Researcher: The target is the L-amino acid N-acyltransferase YncA from Halobacillus: MKIRKAKPEDVPAIAKVHVDAWLETYRGIVPDPYLNRLSYKKRERLWEENIKKYNISVIETEEDGVFGFATWDGGSSGGEYDSELSSLYILKKYHRQGAGRLLLSSTFRELKERGHRNLVVKVLSENPARYFYEKMGAEKVEEVSISVEGKRIMETIYSWKIDGREY

The starting binder is an antibody Fv: VH: EVQLVESGGGLVQPGGSLRLSCAASGLTVSNYYMSWVRQAPGKGLEWVSVFHRNGLTGNADSVKGRFTISRDNSKNTLYLQMNSLRAEDTAVYYCARESSLSPNSVWGQGTTVTVSS VL: DIQMTQSPSSLSASVGDRVTITCRASQSIGTDLNWYQQKPGKAPKLLIYAASSLQSGVPSRFSGSGSGTDFTLTISSLQPEDFAIYYCQELDFFDYDSTFGPGTKVDIK

Here is the predicted structure of the unmutated complex.
Amino acid sequence: MKIRKAKPEDVPAIAKVHVDAWLETYRGIVPDPYLNRLSYKKRERLWEENIKKYNISVIETEEDGVFGFATWDGGSSGGEYDSELSSLYILKKYHRQGAGRLLLSSTFRELKERGHRNLVVKVLSENPARYFYEKMGAEKVEEVSISVEGKRIMETIYSWKIDGREY
Amino acid sequence: EVQLVESGGGLVQPGGSLRLSCAASGLTVSNYYMSWVRQAPGKGLEWVSVFHRNGLTGNADSVKGRFTISRDNSKNTLYLQMNSLRAEDTAVYYCARESSLSPNSVWGQGTTVTVSS
Amino acid sequence: DIQMTQSPSSLSASVGDRVTITCRASQSIGTDLNWYQQKPGKAPKLLIYAASSLQSGVPSRFSGSGSGTDFTLTISSLQPEDFAIYYCQELDFFDYDSTFGPGTKVDIK
């Protein structure tokens, strides 16, 4: 498996991973009406714009192509946190093979090279991916609640310090 | 008390650029679904752009490629960079914390953009 | 892309009347529908979210109903302060776009 920067021609694959990973992850956590309305075409349009604005890494194999991606920004100027991991998605078929660690470690390396000191991620509290972030050394900062179709859903905010540590 | 205050509107020629600002107080903009919504004179509301809580953004088809939403968390401020302005972009622009999800919808007072030769 | 329509485009009514406004989505949106009131020169005000949930501080004479593609805002007894334009809006948690209906103007008779 190989990590590289996303190219515009990766948009369909990124969109497919995004939708498929949502369907695999959030059934039972968010209301089914939201999941049932997910659209590959809408996600392609989303990524056509966002691929120009953010740092996006893809992970791929020769056999299956792009099966995961991570999106991060180099920070909002002068904020409490100077970078944010907007997305980290890997198709379930490739779980438990170190792909998430590779994507996140690549992100830490790039942030360190650019002089960033921290990274934040927001994750739904019932999403088991939160435990992956904890295993990767994230510290819990805050929990917030949101309402989705009248259902209260919790979101956990984690952070990492970008110091000398390798993950 | 939660407030959103827009600024940066004005008169601009077609093809010109403006940057709108939305200063927030009583809320942290990075924790919410933040939007720009516009209203042309005598017309209805039109959604323009959103900054999602996860840091990704979306634009209406009518403004794709011309408008860019951004934020500066240190100033707790949302921005709309408007380029290649056209006469049909003439409107009052509102900043909003929107959600079908939240009983605490908040709108600013609006700032007026006029695109005219 | 979702198209939103509203009916009627305008109406005239007297204080005390029951007013019904409808909104139709071009495809199912579940209950992801908001209703807004807007008075001249003012920002929109949220009345109803999630199709039927009354926003805090909104009078109980306002109610919303519907799911899927067809939605209704009802004002059970029109008051002088209710003369405004009413908009429906489609917006969900995971989408990065939204659509407003064209509006319904409620005028004094």

How does it sit?

Modeller: Every structure and outcome here is computed, with no experiment behind it. Numbering is sequential along each chain; H: and L: mark the binder's heavy and light chains, and unprefixed residues are the target's.

CDR-H2 lies against a target helix, with H:L56 packing on W47, N50 and Y54. H:S30 and H:R53 reach K122 on a strand, while CDR-H3 meets S147 and V148. The light chain sets aromatic residues against W22, Y34 and L46, and aspartates against R37, K42 and R45.

Researcher: Does L:D97S, in CDR-L3, favour or disfavour binding?

Modeller: Neither, by prediction. The aspartate's salt bridge to K42 goes and serine finds no lasting partner, so that bridge seems dispensable. We keep the starting design.

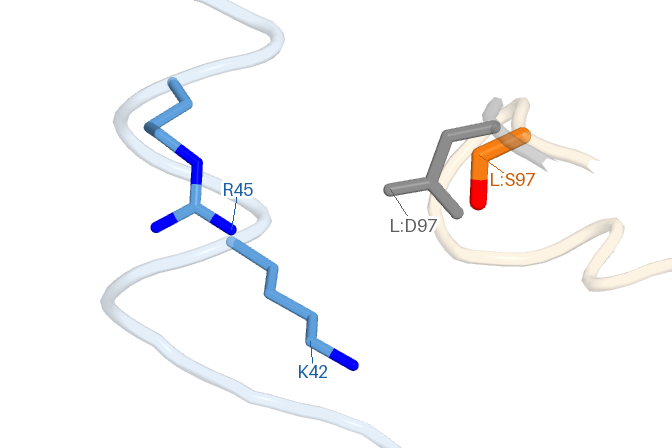
L:D97S near K42 and R45, with the old side chain gray, the new one orange and target residues blue. Throughout, dashed lines are the polar contacts of just the one model drawn; only those that persist from model to model count as bonds in the text.

Researcher: Does binding survive H:F51V, in CDR-H2, intact?

Modeller: No, it is predicted to weaken. Phenylalanine only grazes Y54, and valine makes no stable contact. That small loss hardly explains the result; the ring may support the loop's shape. It stays.

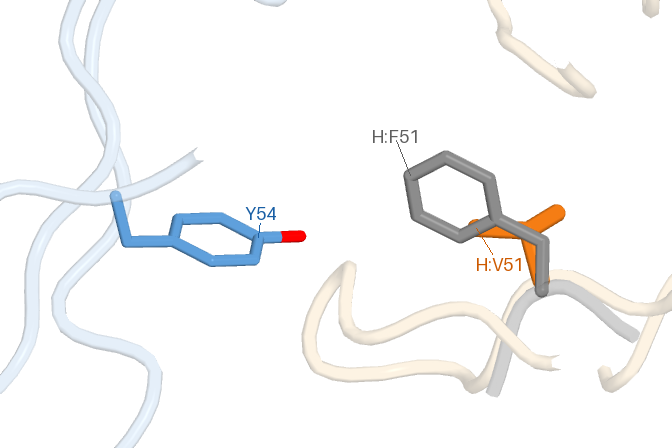
H:F51V beside Y54.

Researcher: Does H:L56D, in the same loop, hurt binding?

Modeller: Yes, badly, in the model. Leucine packs against W47, N50 and Y54, whereas the aspartate variant cannot be placed reliably on the target. Burying a charge against those rings is probably costly, so leucine remains.

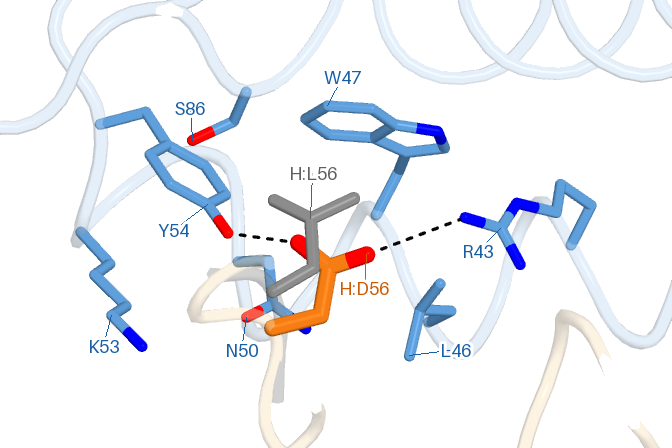
H:L56D with W47, N50 and Y54.

Researcher: Is H:L56R, paired with L:Y96L in CDR-L3, predicted to strengthen or weaken binding?

Modeller: To weaken it greatly. The originals cover the W47 patch and L46 respectively, and the variant again has no trustworthy pose. Position H:56 may dislike either charge, though the tyrosine's loss could contribute. Both mutations are dropped.

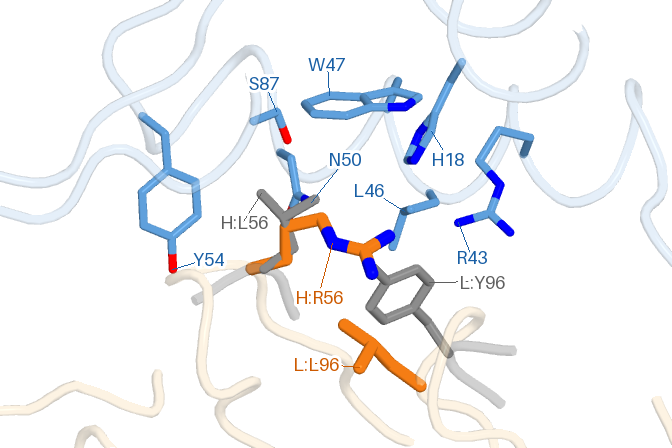
H:L56R and L:Y96L around L46, W47, N50 and Y54.

Researcher: What is the effect of H:S100G in CDR-H3 with L:T31S in CDR-L1?

Modeller: Neutral, as predicted. Glycine brushes I146 and S147, where serine had no steady contact. L:T31's hydrogen bond to E149 fades to a faint touch, and H:N54 loses its bond to S86. These losses seem tolerable, but neither mutation is kept.

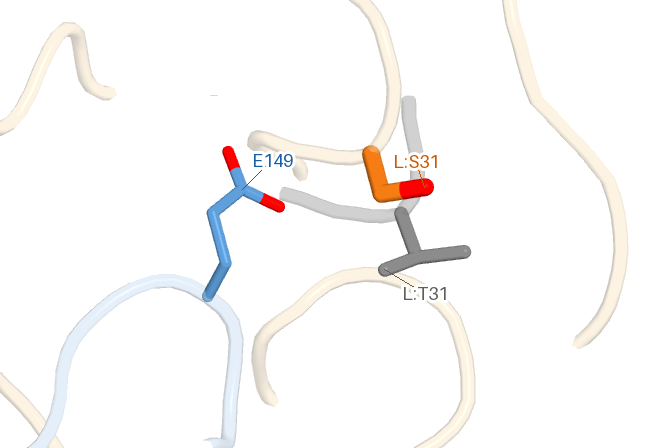
L:T31S beside E149.

Researcher: How does H:L101R, in CDR-H3, change affinity?

Modeller: It is expected to leave it unchanged. Leucine's packing on S147 and V148 disappears, but the backbone still hydrogen-bonds to S147, suggesting this side chain matters little. Arginine is not adopted.

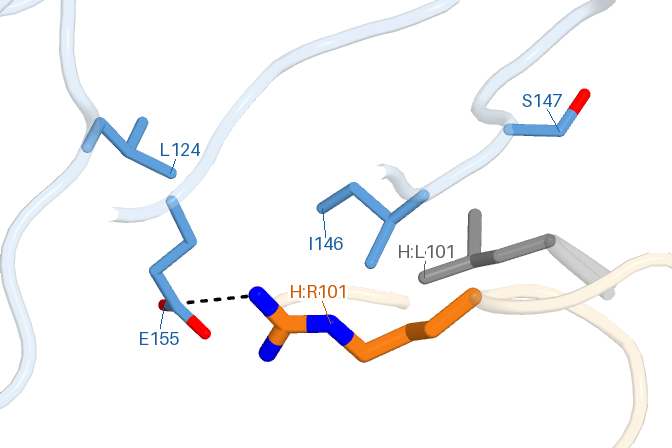
H:L101R near I146 and S147, with the old binder laid onto the new pose.

Researcher: Does H:T57W, in CDR-H2, favour or disfavour binding?

Modeller: The prediction is neither. Tryptophan keeps the bonds to N50 and trades a hydrogen bond to K53 for packing on E49, K53 and Y54, while H:N59 loses its bond to E49. Gains and losses may cancel, and threonine stays.

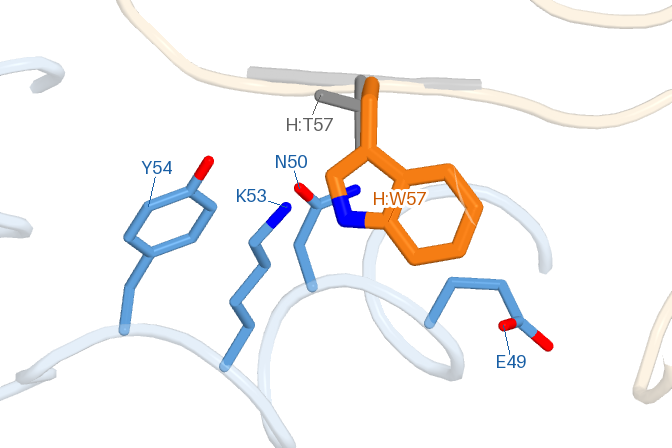
H:T57W with E49, N50, K53 and Y54.

Researcher: Does binding survive H:L101R together with L:D97E?

Modeller: Yes, it is modelled as intact. Arginine now merely skims S145 to S147, without the backbone bond, and the longer glutamate bridges to R45 instead of K42. Both positions look permissive, and nothing is carried forward.

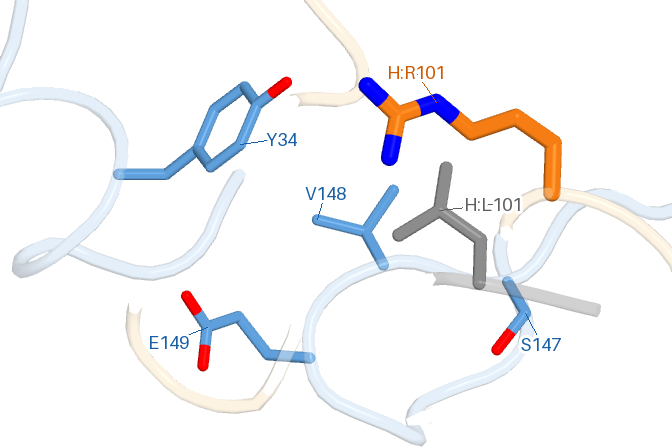
H:L101R near S147 and V148.

Researcher: Does H:S30W, in CDR-H1, hurt binding?

Modeller: No, it is predicted to help. Serine offered just a backbone hydrogen bond to K122. Tryptophan packs on Y81, V120, K122 and I157, and neighbouring H:N31 also engages K122. The broad ring probably covers nonpolar surface that serine cannot reach. This becomes the best design so far.

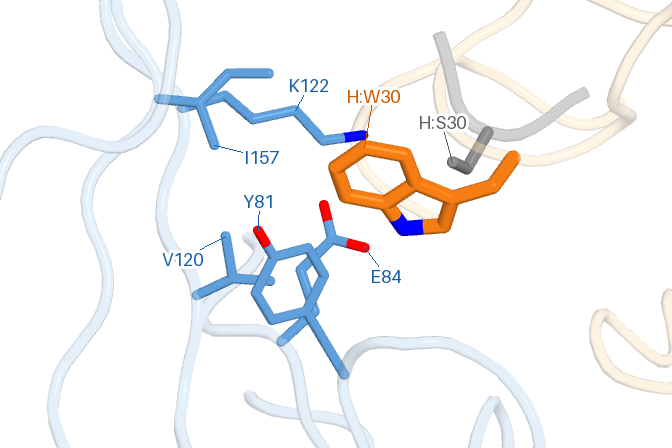
H:S30W with Y81, V120, K122 and I157.

Researcher: Do H:T57I and L:D95Q, in CDR-H2 and CDR-L3, strengthen or weaken binding?

Modeller: They are predicted to strengthen it. Isoleucine retains the backbone bond to N50 and packs on K53 instead of hydrogen-bonding to it, plausibly suiting lysine's hydrocarbon stem. Glutamine gives up salt bridges to K42 and R43 for glancing contacts. The credit cannot be divided, and both join H:W30 in the best design so far.

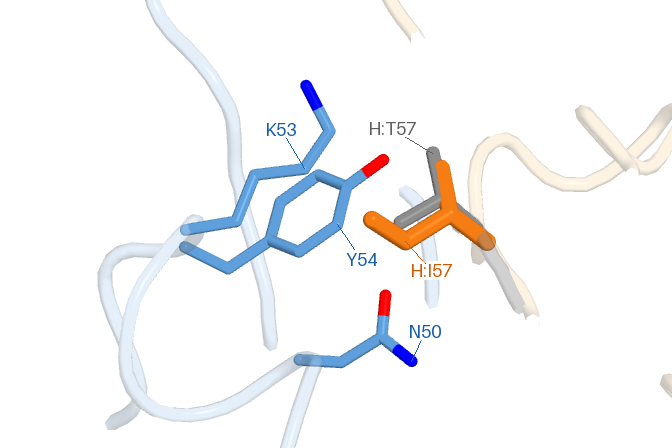
H:T57I with N50, K53 and Y54.

Researcher: What is the effect of H:L56T with H:G58N, both in CDR-H2?

Modeller: Negative, by prediction. Threonine hydrogen-bonds to Y54 and touches L46, but loses leucine's packing on W47, N50 and Y54. Asparagine also rests on L46, where glycine only grazed E49. Lost hydrophobic cover would fit the earlier rounds, though replacing a flexible glycine may also cost something. Neither is kept.

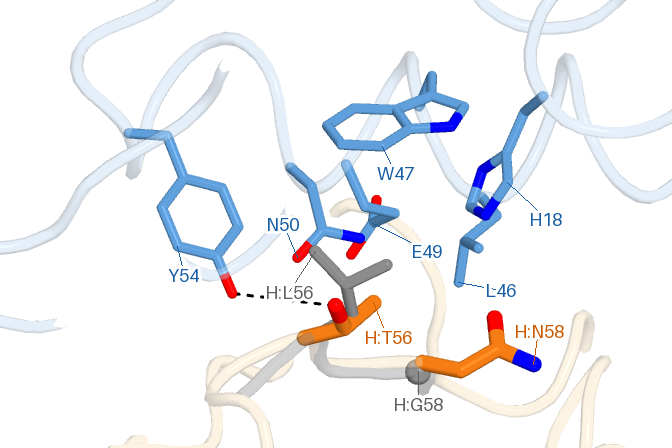
H:L56T and H:G58N with L46, W47, N50 and Y54.

Researcher: How do L:Q95D and L:D97E, in CDR-L3, change affinity?

Modeller: Predicted affinity stays about the same. Aspartate regains a bridge to R43 and packs on K42, while glutamate switches from K42 to R45. Rearranging these charges seems to buy nothing, so the best design so far stands.

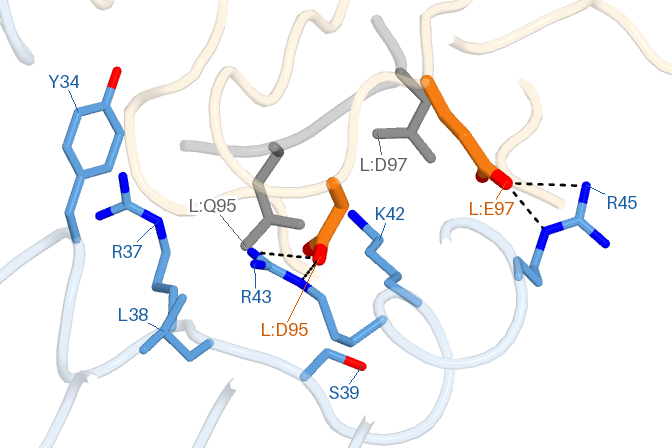
L:Q95D and L:D97E among K42, R43 and R45.

Researcher: Does L:G30L in CDR-L1, with L:F93Y in CDR-L3, favour or disfavour binding?

Modeller: The pair is predicted to favour it. Glycine scarcely reached R37, whereas leucine packs on P31, P33, Y34 and E149. Tyrosine keeps the ring's contact with V148, adds I146 and hydrogen-bonds to E155. Meanwhile L:E90 gains a bridge to R37 as L:D32 loses one. Added packing or the new hydroxyl could explain the gain, and both mutations enter the best design so far.

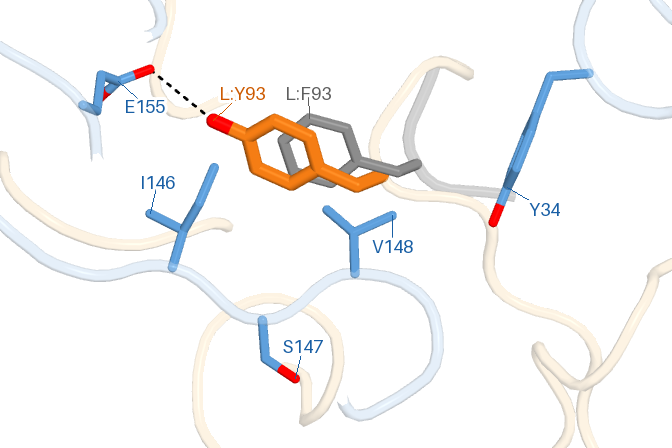
L:F93Y with I146, V148 and E155.

Researcher: Does binding survive H:W30S in CDR-H1 with H:G55S in CDR-H2?

Modeller: No, it weakens in the model. H:S30 holds the backbone bond to K122 but loses the packing on V120, K122 and I157. H:S55 still bonds to Y54 and adds a hydrogen bond to E84. Losing tryptophan is the likely cause, given its earlier benefit alone, though the glycine may matter too. Both mutations are dropped.

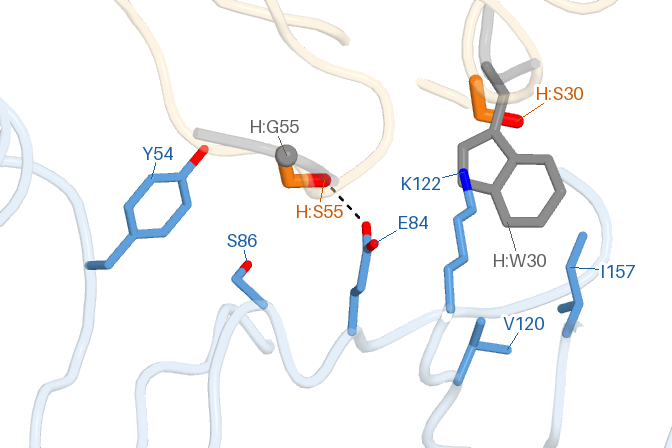
H:W30S and H:G55S with Y54, E84, V120, K122 and I157.

Researcher: Does H:S102Q, in CDR-H3, hurt binding?

Modeller: No, predicted binding is essentially unchanged. Serine just brushes S147; glutamine reaches I146, while L:D92 loses its packing on R37. The extra reach brings no evident net benefit, so serine stays.

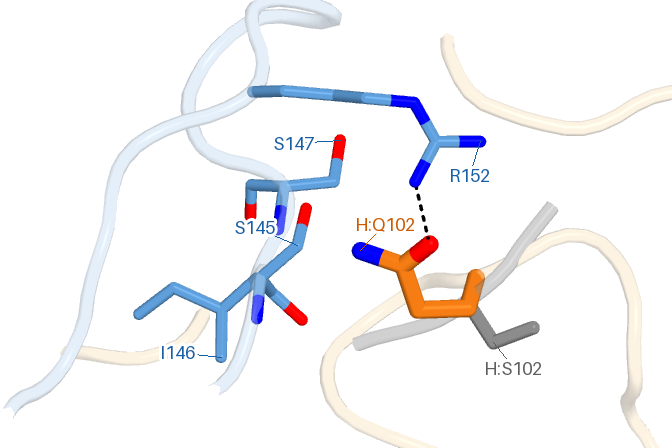
H:S102Q near I146 and S147.

Researcher: Does H:N104S in CDR-H3, with L:Q95D, strengthen or weaken binding?

Modeller: Neither; predicted binding holds level. Neither residue at H:104 steadily contacts the target. Aspartate swaps glutamine's packing on R37 for bridges to K42 and R43, while L:E90 loses its R37 bridge. Neither mutation is kept. Restoring this aspartate has twice been tolerated, hinting that H:T57I drove the earlier paired gain, though no variant isolates it.

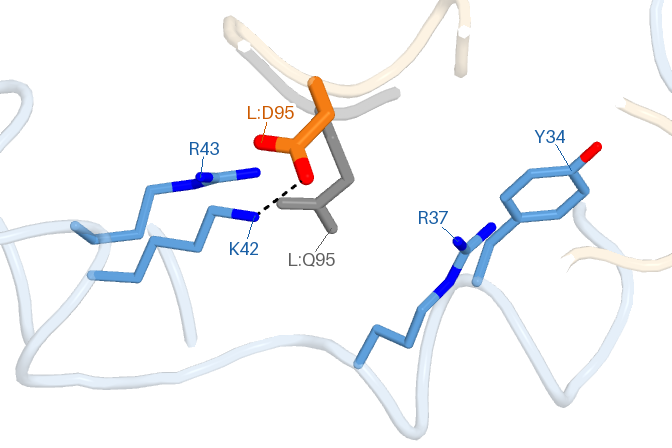
L:Q95D among R37, K42 and R43.

Researcher: Which design is best overall?

Modeller: The one carrying H:S30W, H:T57I, L:G30L, L:F93Y and L:D95Q. It has a confidently modelled interface and is predicted to bind far better than the start.

Its sequence is: VH: EVQLVESGGGLVQPGGSLRLSCAASGLTVWNYYMSWVRQAPGKGLEWVSVFHRNGLIGNADSVKGRFTISRDNSKNTLYLQMNSLRAEDTAVYYCARESSLSPNSVWGQGTTVTVSS VL: DIQMTQSPSSLSASVGDRVTITCRASQSILTDLNWYQQKPGKAPKLLIYAASSLQSGVPSRFSGSGSGTDFTLTISSLQPEDFAIYYCQELDYFQYDSTFGPGTKVDIK

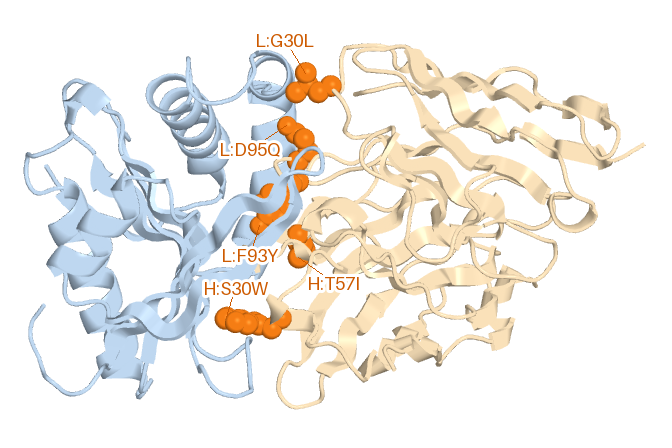
The whole final complex, target pale blue and binder pale orange, with side chains that differ from the start as orange spheres.

Researcher: What does this target want from a binder?

Modeller: The predictions favour well-placed hydrophobic packing. Keep leucine at H:56 against W47, N50 and Y54, phenylalanine at H:51, and tryptophan at H:30 over V120, K122 and I157. With less certainty, since they arrived in pairs, they favour isoleucine at H:57 against K53, leucine at L:30 on the P31 to Y34 stretch, and tyrosine at L:93 reaching E155.

Acidic light-chain residues face R37, K42 and R45, but the bridges from L:95 and L:97 look optional, and the CDR-H3 mutations tried make little predicted difference. Avoid shrinking H:30 or H:51, and avoid polar or, above all, charged side chains at H:56.